Mutants of a minibinder against BioC

The target was the biotin biosynthesis protein BioC.

Target sequence: MQWCGNLSTALRELYRVVRPKGVVAFTTLVQGSLPELHQAWQAVDERPHANRFLPPDEIEQSLNGVHYQHHIQPITLWFDDALSAMRSLKGIGATHLHEGRDPRILTRSQLQRLQLAWPQQQGRYPLTYHLFLGVIARE

Starting binder sequence: SRRRVVFVFLHPNPGPPALEADPDRDSPDEILRRLLEIPPVAGRRFLQQGGDFAAARRVIEAALRQ

Predicted complex (target, then binder):
């Protein structure tokens, strides 16, 4: 069951089932998330990676005609090495690391190349998320 | 009585983590804490590293005031 490709459908269903005067609050990741990973992977595999995050405009288009507020929160986390950063990504799901790439074990060589190519500051390895927080008010 | 239902949708978690919140029982801080668990540890780690969610909290507070 494909969940992330149907965010607009999910939001319409939540709006339908919430009671009048109710509120639907949600978060999702949007464009701007994981640029460090994208950059690092270019050094490992020149094939395009489909790390697809919705643009905020597409989410807002799904909300046309409803009253809502939103905030996009940038979040940067800092790790000691690329391995630690990669381990933290297990909670994100395979939909951001698909297309001809088995989410199997990275080789030592691949990990070393990720580590060398990772944008870093003062020996630390960042991961950036852009979290879209939406709050929909039902009339 | 419960006239309002707040659903929380966390993405990109596999599966739909839709949660119900009750504005009469759940404070804005509690709702925000649940929303910030996506990615599950990223929100907590951001706070531990000196970040804040003041702007996000204001959005939730405004919506809950009706």

All structures and binding effects here were predicted by computer, and none should be taken as an experimental result.

1. Bottom line on R3F/V5E: much poorer predicted binding than the starting design. Binder R3, in a loop, had only grazed target R19, and binder V5, in strand 1, had grazed target V23. The mutant could not be placed reliably on the target. A charged glutamate may have been a poor neighbor for the nonpolar V23, but the two mutations were not tested apart.

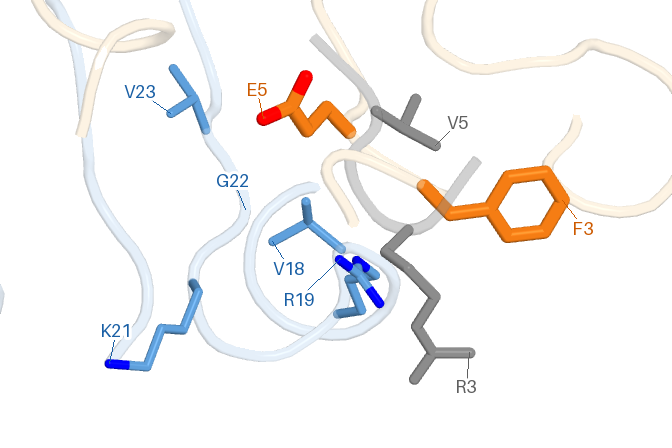
R3F/V5E with target R19, K21 and V23, showing old side chains in gray, new ones in orange and target residues in blue. The close-ups each come from a single predicted structure, whose polar contacts are dashed; a bond that most other predictions lack is treated as absent in the text.

2. If D52Q was made, the binder was predicted to bind far worse. Binder D52, in a loop, had made marginal contact with target Q73, and with glutamine there no dependable binding mode emerged. So faint a contact did not explain the loss, though aspartate may have helped shape the loop leading into helix 3.

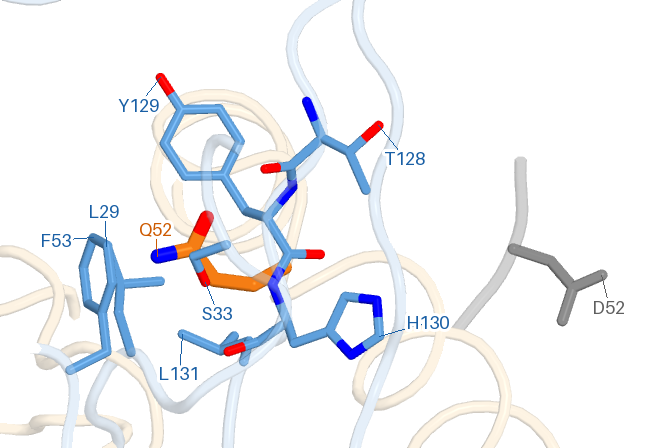
D52Q laid onto the earlier design's pose, with target L29, Y129, H130 and L131.

3. Once A42I was made, the predicted interaction with the target was greatly strengthened. In binder helix 2, alanine had scarcely reached target I75, L77 and Y129, whereas isoleucine packed against I75 and Y129. Binder Q49 also settled against target L77, while binder V59 left target V135. The larger nonpolar side chain probably filled hydrophobic space that a methyl group had left open. This mutant became the best design so far.

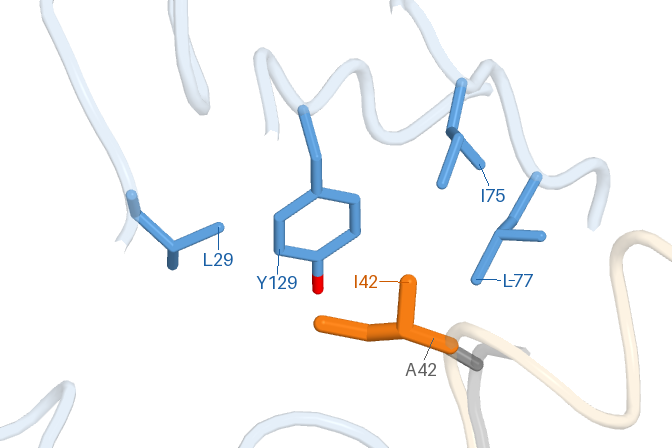
A42I with target L29, I75, L77 and Y129.

4. Bottom line on V8F/L64Y: poorer predicted binding than the A42I design. In strand 1, binder F8 kept valine's packing against target L14 and its backbone hydrogen bond with target T27, and also reached target A10. In helix 3, binder L64 had brushed target V23, but tyrosine found no lasting partner. The contacts did not show which mutation was responsible, and neither was kept.

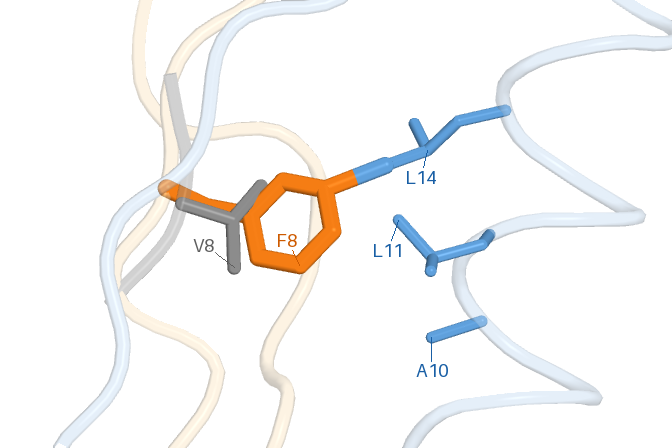
V8F with target A10, L11 and L14.

5. If P12F/I60N was made, the binder was expected to bind far worse. Binder P12, in a loop, had lightly touched target I92, and binder I60, in helix 3, had lain at the edge of target L133 and V135. The mutant had no trustworthy modelled position. A polar asparagine beside nonpolar residues, or a loop loosened by the loss of proline, could each have contributed.

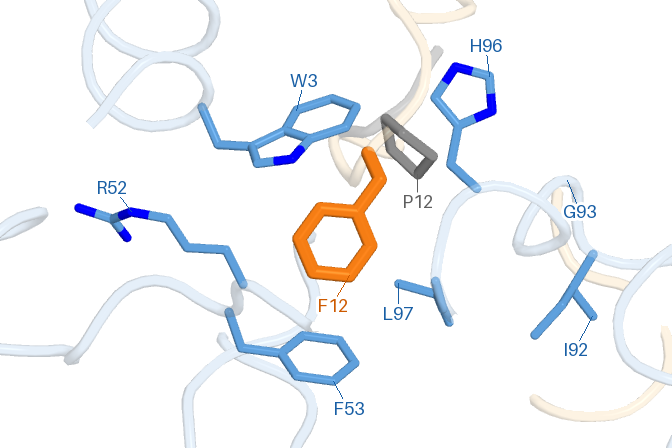
P12F with target W3, I92, H96 and L97.

6. Once F53Y was made, the modelled interaction was undermined. Binder F53, in the loop before helix 3, had rested against target Q73 and I75, but tyrosine held no stable contact. New packing of binder F46 against target Q73, and of binder V59 against target L133 and V135, did not compensate. The added hydroxyl was probably hard to accommodate where the plain ring had sat.

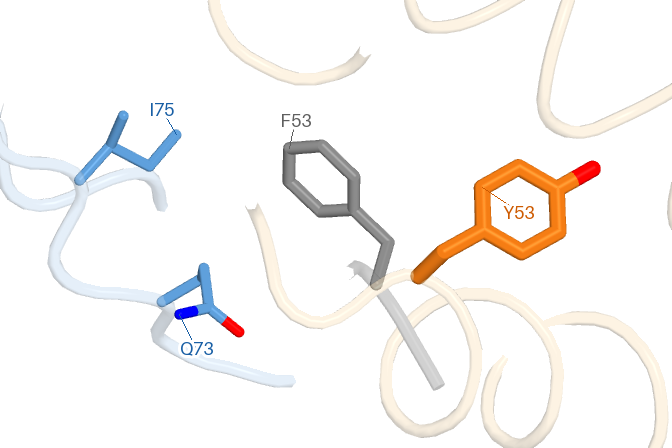
Binder mutation F53Y with target Q73 and I75.

7. Bottom line on S1D: poorer computed binding. Neither serine nor aspartate at the binder's N-terminus stayed in contact with the target. Elsewhere, binder R45 gained a hydrogen bond to the backbone of target W78. The contacts did not account for the decline.

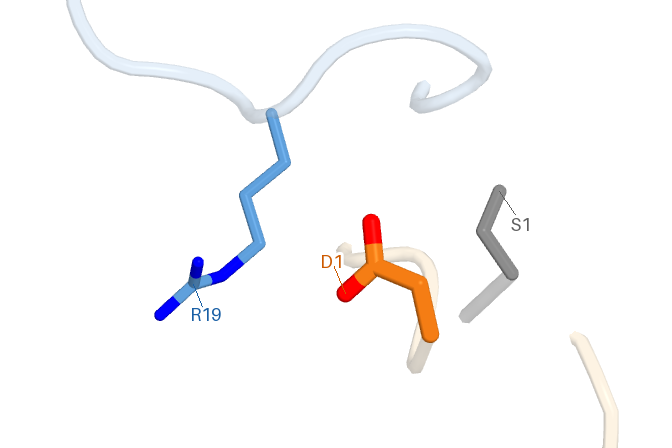
S1D with target R19, the old binder laid onto the new pose.

8. If I42V was made, the binder was predicted to bind about equally well. Valine in helix 2 packed against target I75 and Y129 as isoleucine had, although the binder shifted and its R45 lost contact with target F79. Taken with A42I, this suggested that either branched nonpolar side chain could reach a patch for which alanine was too short. The best design so far kept I42.

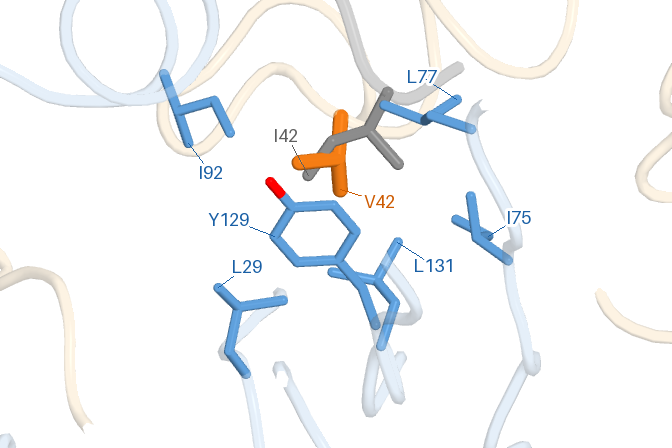
I42V with target I75, L77, I92 and Y129.

9. Once V6K/F7L was made, the predicted interaction was strengthened. In strand 1, binder K6 kept valine's backbone hydrogen bonds with target V23 and A25. Binder F7 had bonded through its backbone to target A25, which leucine only brushed. Elsewhere, the backbone of binder L10 gained a hydrogen bond to target T28, and binder V59 packed against target L133 and V135. The benefit may have come from better seating of the binder as a whole, and neither mutation could be credited alone. Both joined A42I in the best design so far.

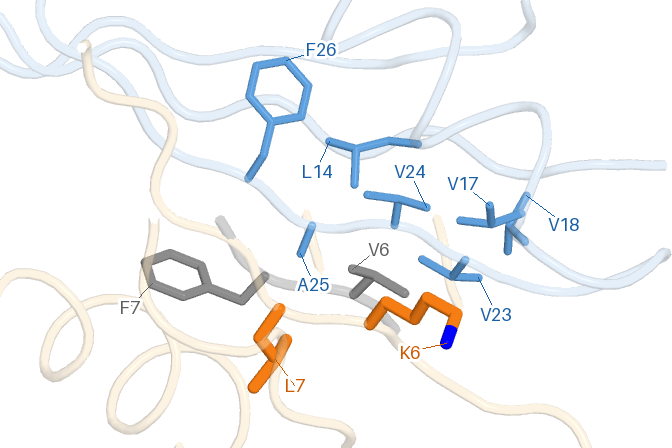
V6K/F7L with target L14, V23, V24, A25 and F26.

10. Bottom line on L10E/Q66R: poorer predicted binding than V6K/F7L/A42I. Binder L10, in strand 1, had nestled among target L7, L11, L14 and F26, with its backbone hydrogen-bonded to target T27 and T28. Glutamate retained only the contact with target L7. At the binder's C-terminus, arginine lost the faint contact of Q66 with target A137. The binder also moved, and its L35 left target L133. Placing a charge in a hydrophobic cluster seemed the likelier cause, although L10E was not tested alone.

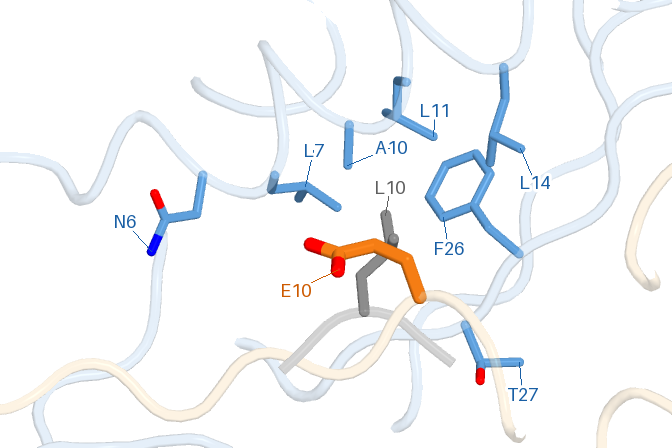
L10E with target L7, L11, L14, F26 and T27.

11. If P12L was made, the binder was expected to bind worse. In the best design so far, this loop proline lay against target M1, Q2 and W3. Leucine met target L29 and L97 instead, and binder F9 lost its packing against target T27 and T28. Proline's partners varied between models, so its value may have lain in restraining the backbone just after strand 1.

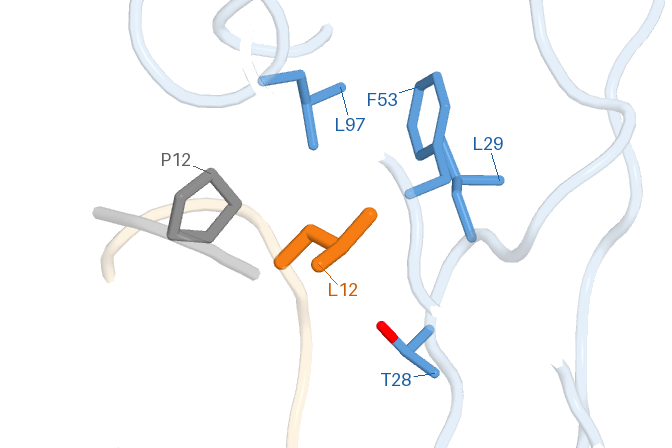
P12L with target T28, L29 and L97, the old binder laid onto the new pose.

12. Once P40Q/Q49Y was made, the computed interaction was severely undermined. Binder P40, in the loop before helix 2, had skimmed target G91. Binder Q49, within that helix, had packed against target L77 and hydrogen-bonded to the backbone of target W78. No reliable complex was obtained for the mutant. Loss of the proline's rigidity or of the glutamine's amide might have mattered, but the effects could not be separated.

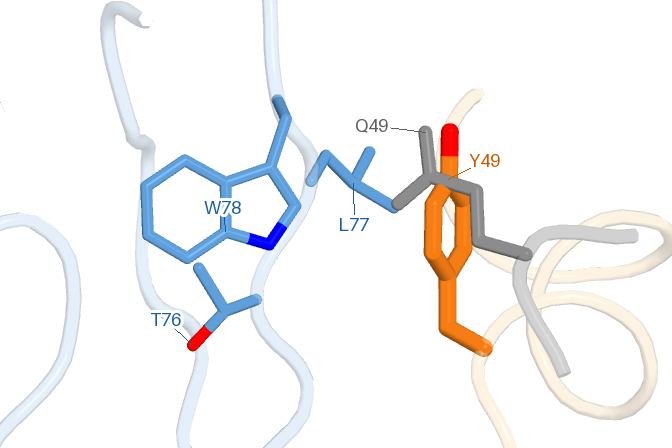
Q49Y with target T76, L77 and W78.

13. Bottom line on V5H: poorer modelled binding. Binder V5 had packed against target V23, whereas histidine only grazed target V18 and G22. The binder shifted: its R3 left target K21, its R4 lost backbone pairing with target V23, and its F9 left target T28. New contacts from binder V59 and I60 to target H71 and L133, respectively, did not offset this. A compact nonpolar residue that favors strands appeared to hold this end of strand 1 in place.

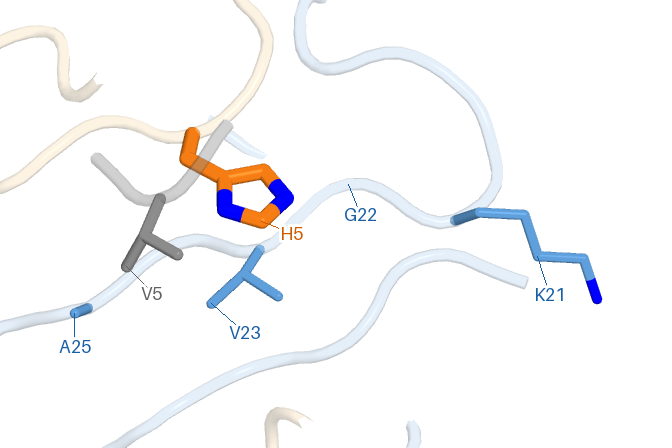
V5H with target K21, G22, V23 and A25.

14. If A56L was made, the binder was predicted to bind worse. In helix 3, alanine had just reached target H71 and L133, and leucine pressed against both and against target Q73. Binder D52 and I60 gained contacts, but binder L35 lost target L133, and binder V59 lost target H70 and V135. Binder R4 also came near the like-charged target R19. The extra bulk may have wedged neighboring side chains away from the target.

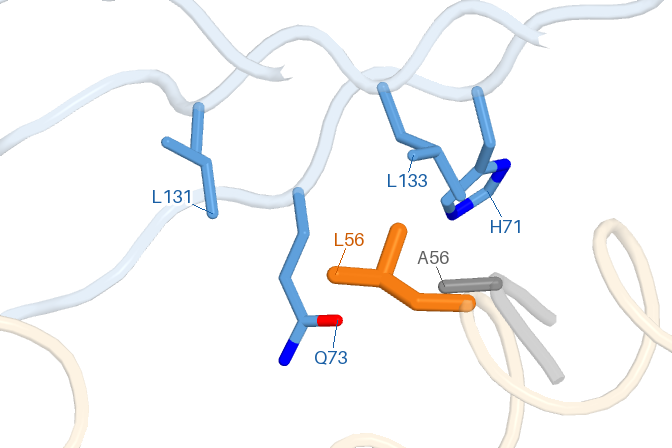
A56L with target H71, Q73, L131 and L133.

15. Once L35Q was made, the predicted interaction was undermined. Binder L35, in helix 1, had covered target A25, F26, T27 and L133. Glutamine still packed against A25 and L133 and formed hydrogen bonds to the backbone of target F26 and G134, while its own backbone bonded to T27. The binder moved, gaining contacts that included a salt bridge from its D22 to target R19, but binder R3, R4 and V5 lost their hold on target K21 and V23. Polar bonds apparently could not replace leucine's nonpolar fit and the strand contacts that went with it.

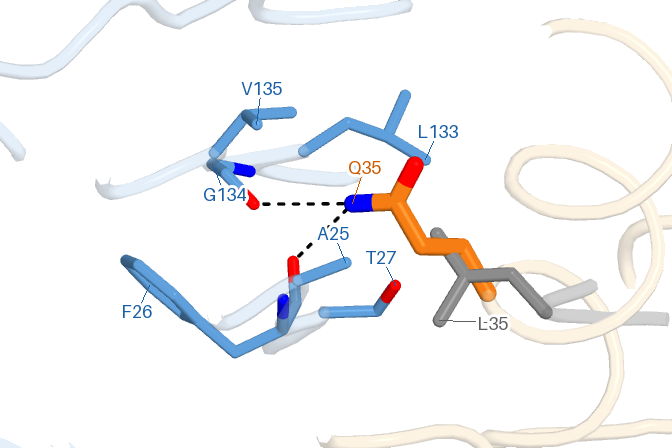
L35Q with target A25, F26, T27, L133 and G134.

16. Bottom line on R4E/L35W: poorer computed binding. Just before strand 1, binder E4 kept the backbone pairing with target V23 and added contacts with target V18 and R19, including a salt bridge to R19. Binder W35 kept leucine's partners, extended to target G134 and V135, and hydrogen-bonded to the backbone of target A25. However, binder V5, F9 and V59 lost their packing against target V23, T28 and L133, respectively. The large ring may have displaced them, though neither mutation was isolated.

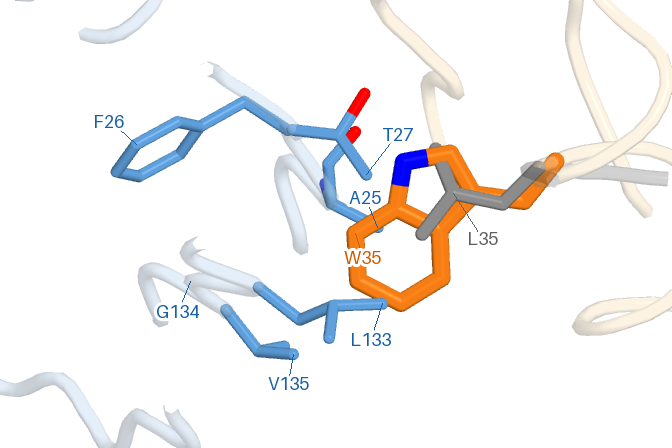
L35W with target A25, F26, T27, L133, G134 and V135.

17. If F9H/L35V was made, the binder was expected to bind worse. Binder F9, in strand 1, had lain against target W3, T27 and T28, while histidine engaged only T27, through packing and hydrogen bonds. Binder V35 retained target A25 and F26 but fell short of T27 and L133. Binder V8 gained target F26, and binder V59 lost target L133. Both mutations reduced packing at their own sites, so either could have caused the decline.

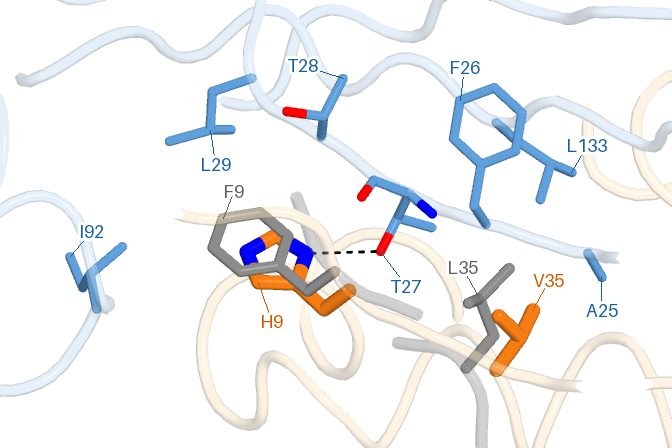
F9H/L35V with target A25, F26, T27, T28 and L133.

18. Once G51T was made, the predicted interaction was strengthened. In the loop after helix 2, binder G51 had had no regular partner, and threonine lightly touched target Q73, P74 and I75. Binder F9, V41 and I42 gained packing against target I92, S88 and L77, respectively. Meanwhile, binder I42 left target I75, and binder Q49 lost its hydrogen bond to target W78. With its own contacts so light, threonine may have acted by stiffening the loop and adjusting helix 2. The mutation was kept.

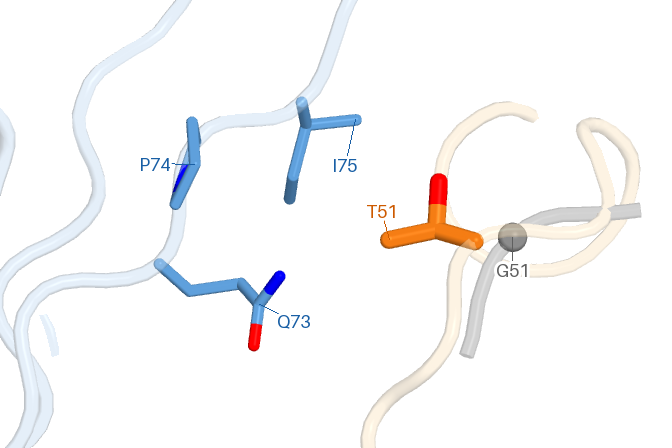
G51T with target Q73, P74 and I75.

The best design overall was V6K/F7L/A42I/G51T. It was predicted to bind far better than the starting design, and its interface was modelled with confidence.

Final binder sequence: SRRRVKLVFLHPNPGPPALEADPDRDSPDEILRRLLEIPPVIGRRFLQQGTDFAAARRVIEAALRQ

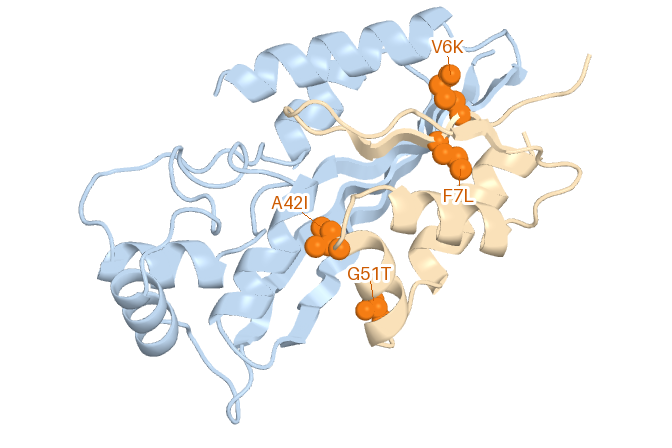
The whole final complex, with the target in pale blue, the binder in pale orange and the V6K/F7L/A42I/G51T side chains as orange spheres.

The predictions favored a binder that paired its backbone with the target strand from V23 to T27, here through binder R4, K6, V8 and L10. Nonpolar side chains supported that pairing: a compact V5 on target V23, V8 on target L14, an aromatic F9 across target T27 to L29 and I92, and L10 among target L7, L11, L14 and F26. Beside the strand, the medium-sized, nonpolar binder L35 covered target A25 to T27 and L133. Every mutant that replaced it fared worse, although only glutamine was tested alone.

The target patch around I75, L77 and Y129 favored a branched hydrophobic residue at binder position 42, with isoleucine and valine about equal. Binder R45, F46 and Q49 packed alongside it. In the following loop, the models preferred threonine to glycine at 51, aspartate to glutamine at 52, and phenylalanine to tyrosine at 53. Helix 3 met target H71, L133 and V135 with the small side chains of binder A55, V59 and A63, and alanine was preferred to leucine at 56.

The predictions argued against polar or charged residues at the binder's nonpolar contacts, extra bulk where helix 3 lay close to the target, and replacement of binder P12. Added hydrogen bonds, salt bridges or packing did not improve predicted binding in mutants that also lost contacts along strand 1.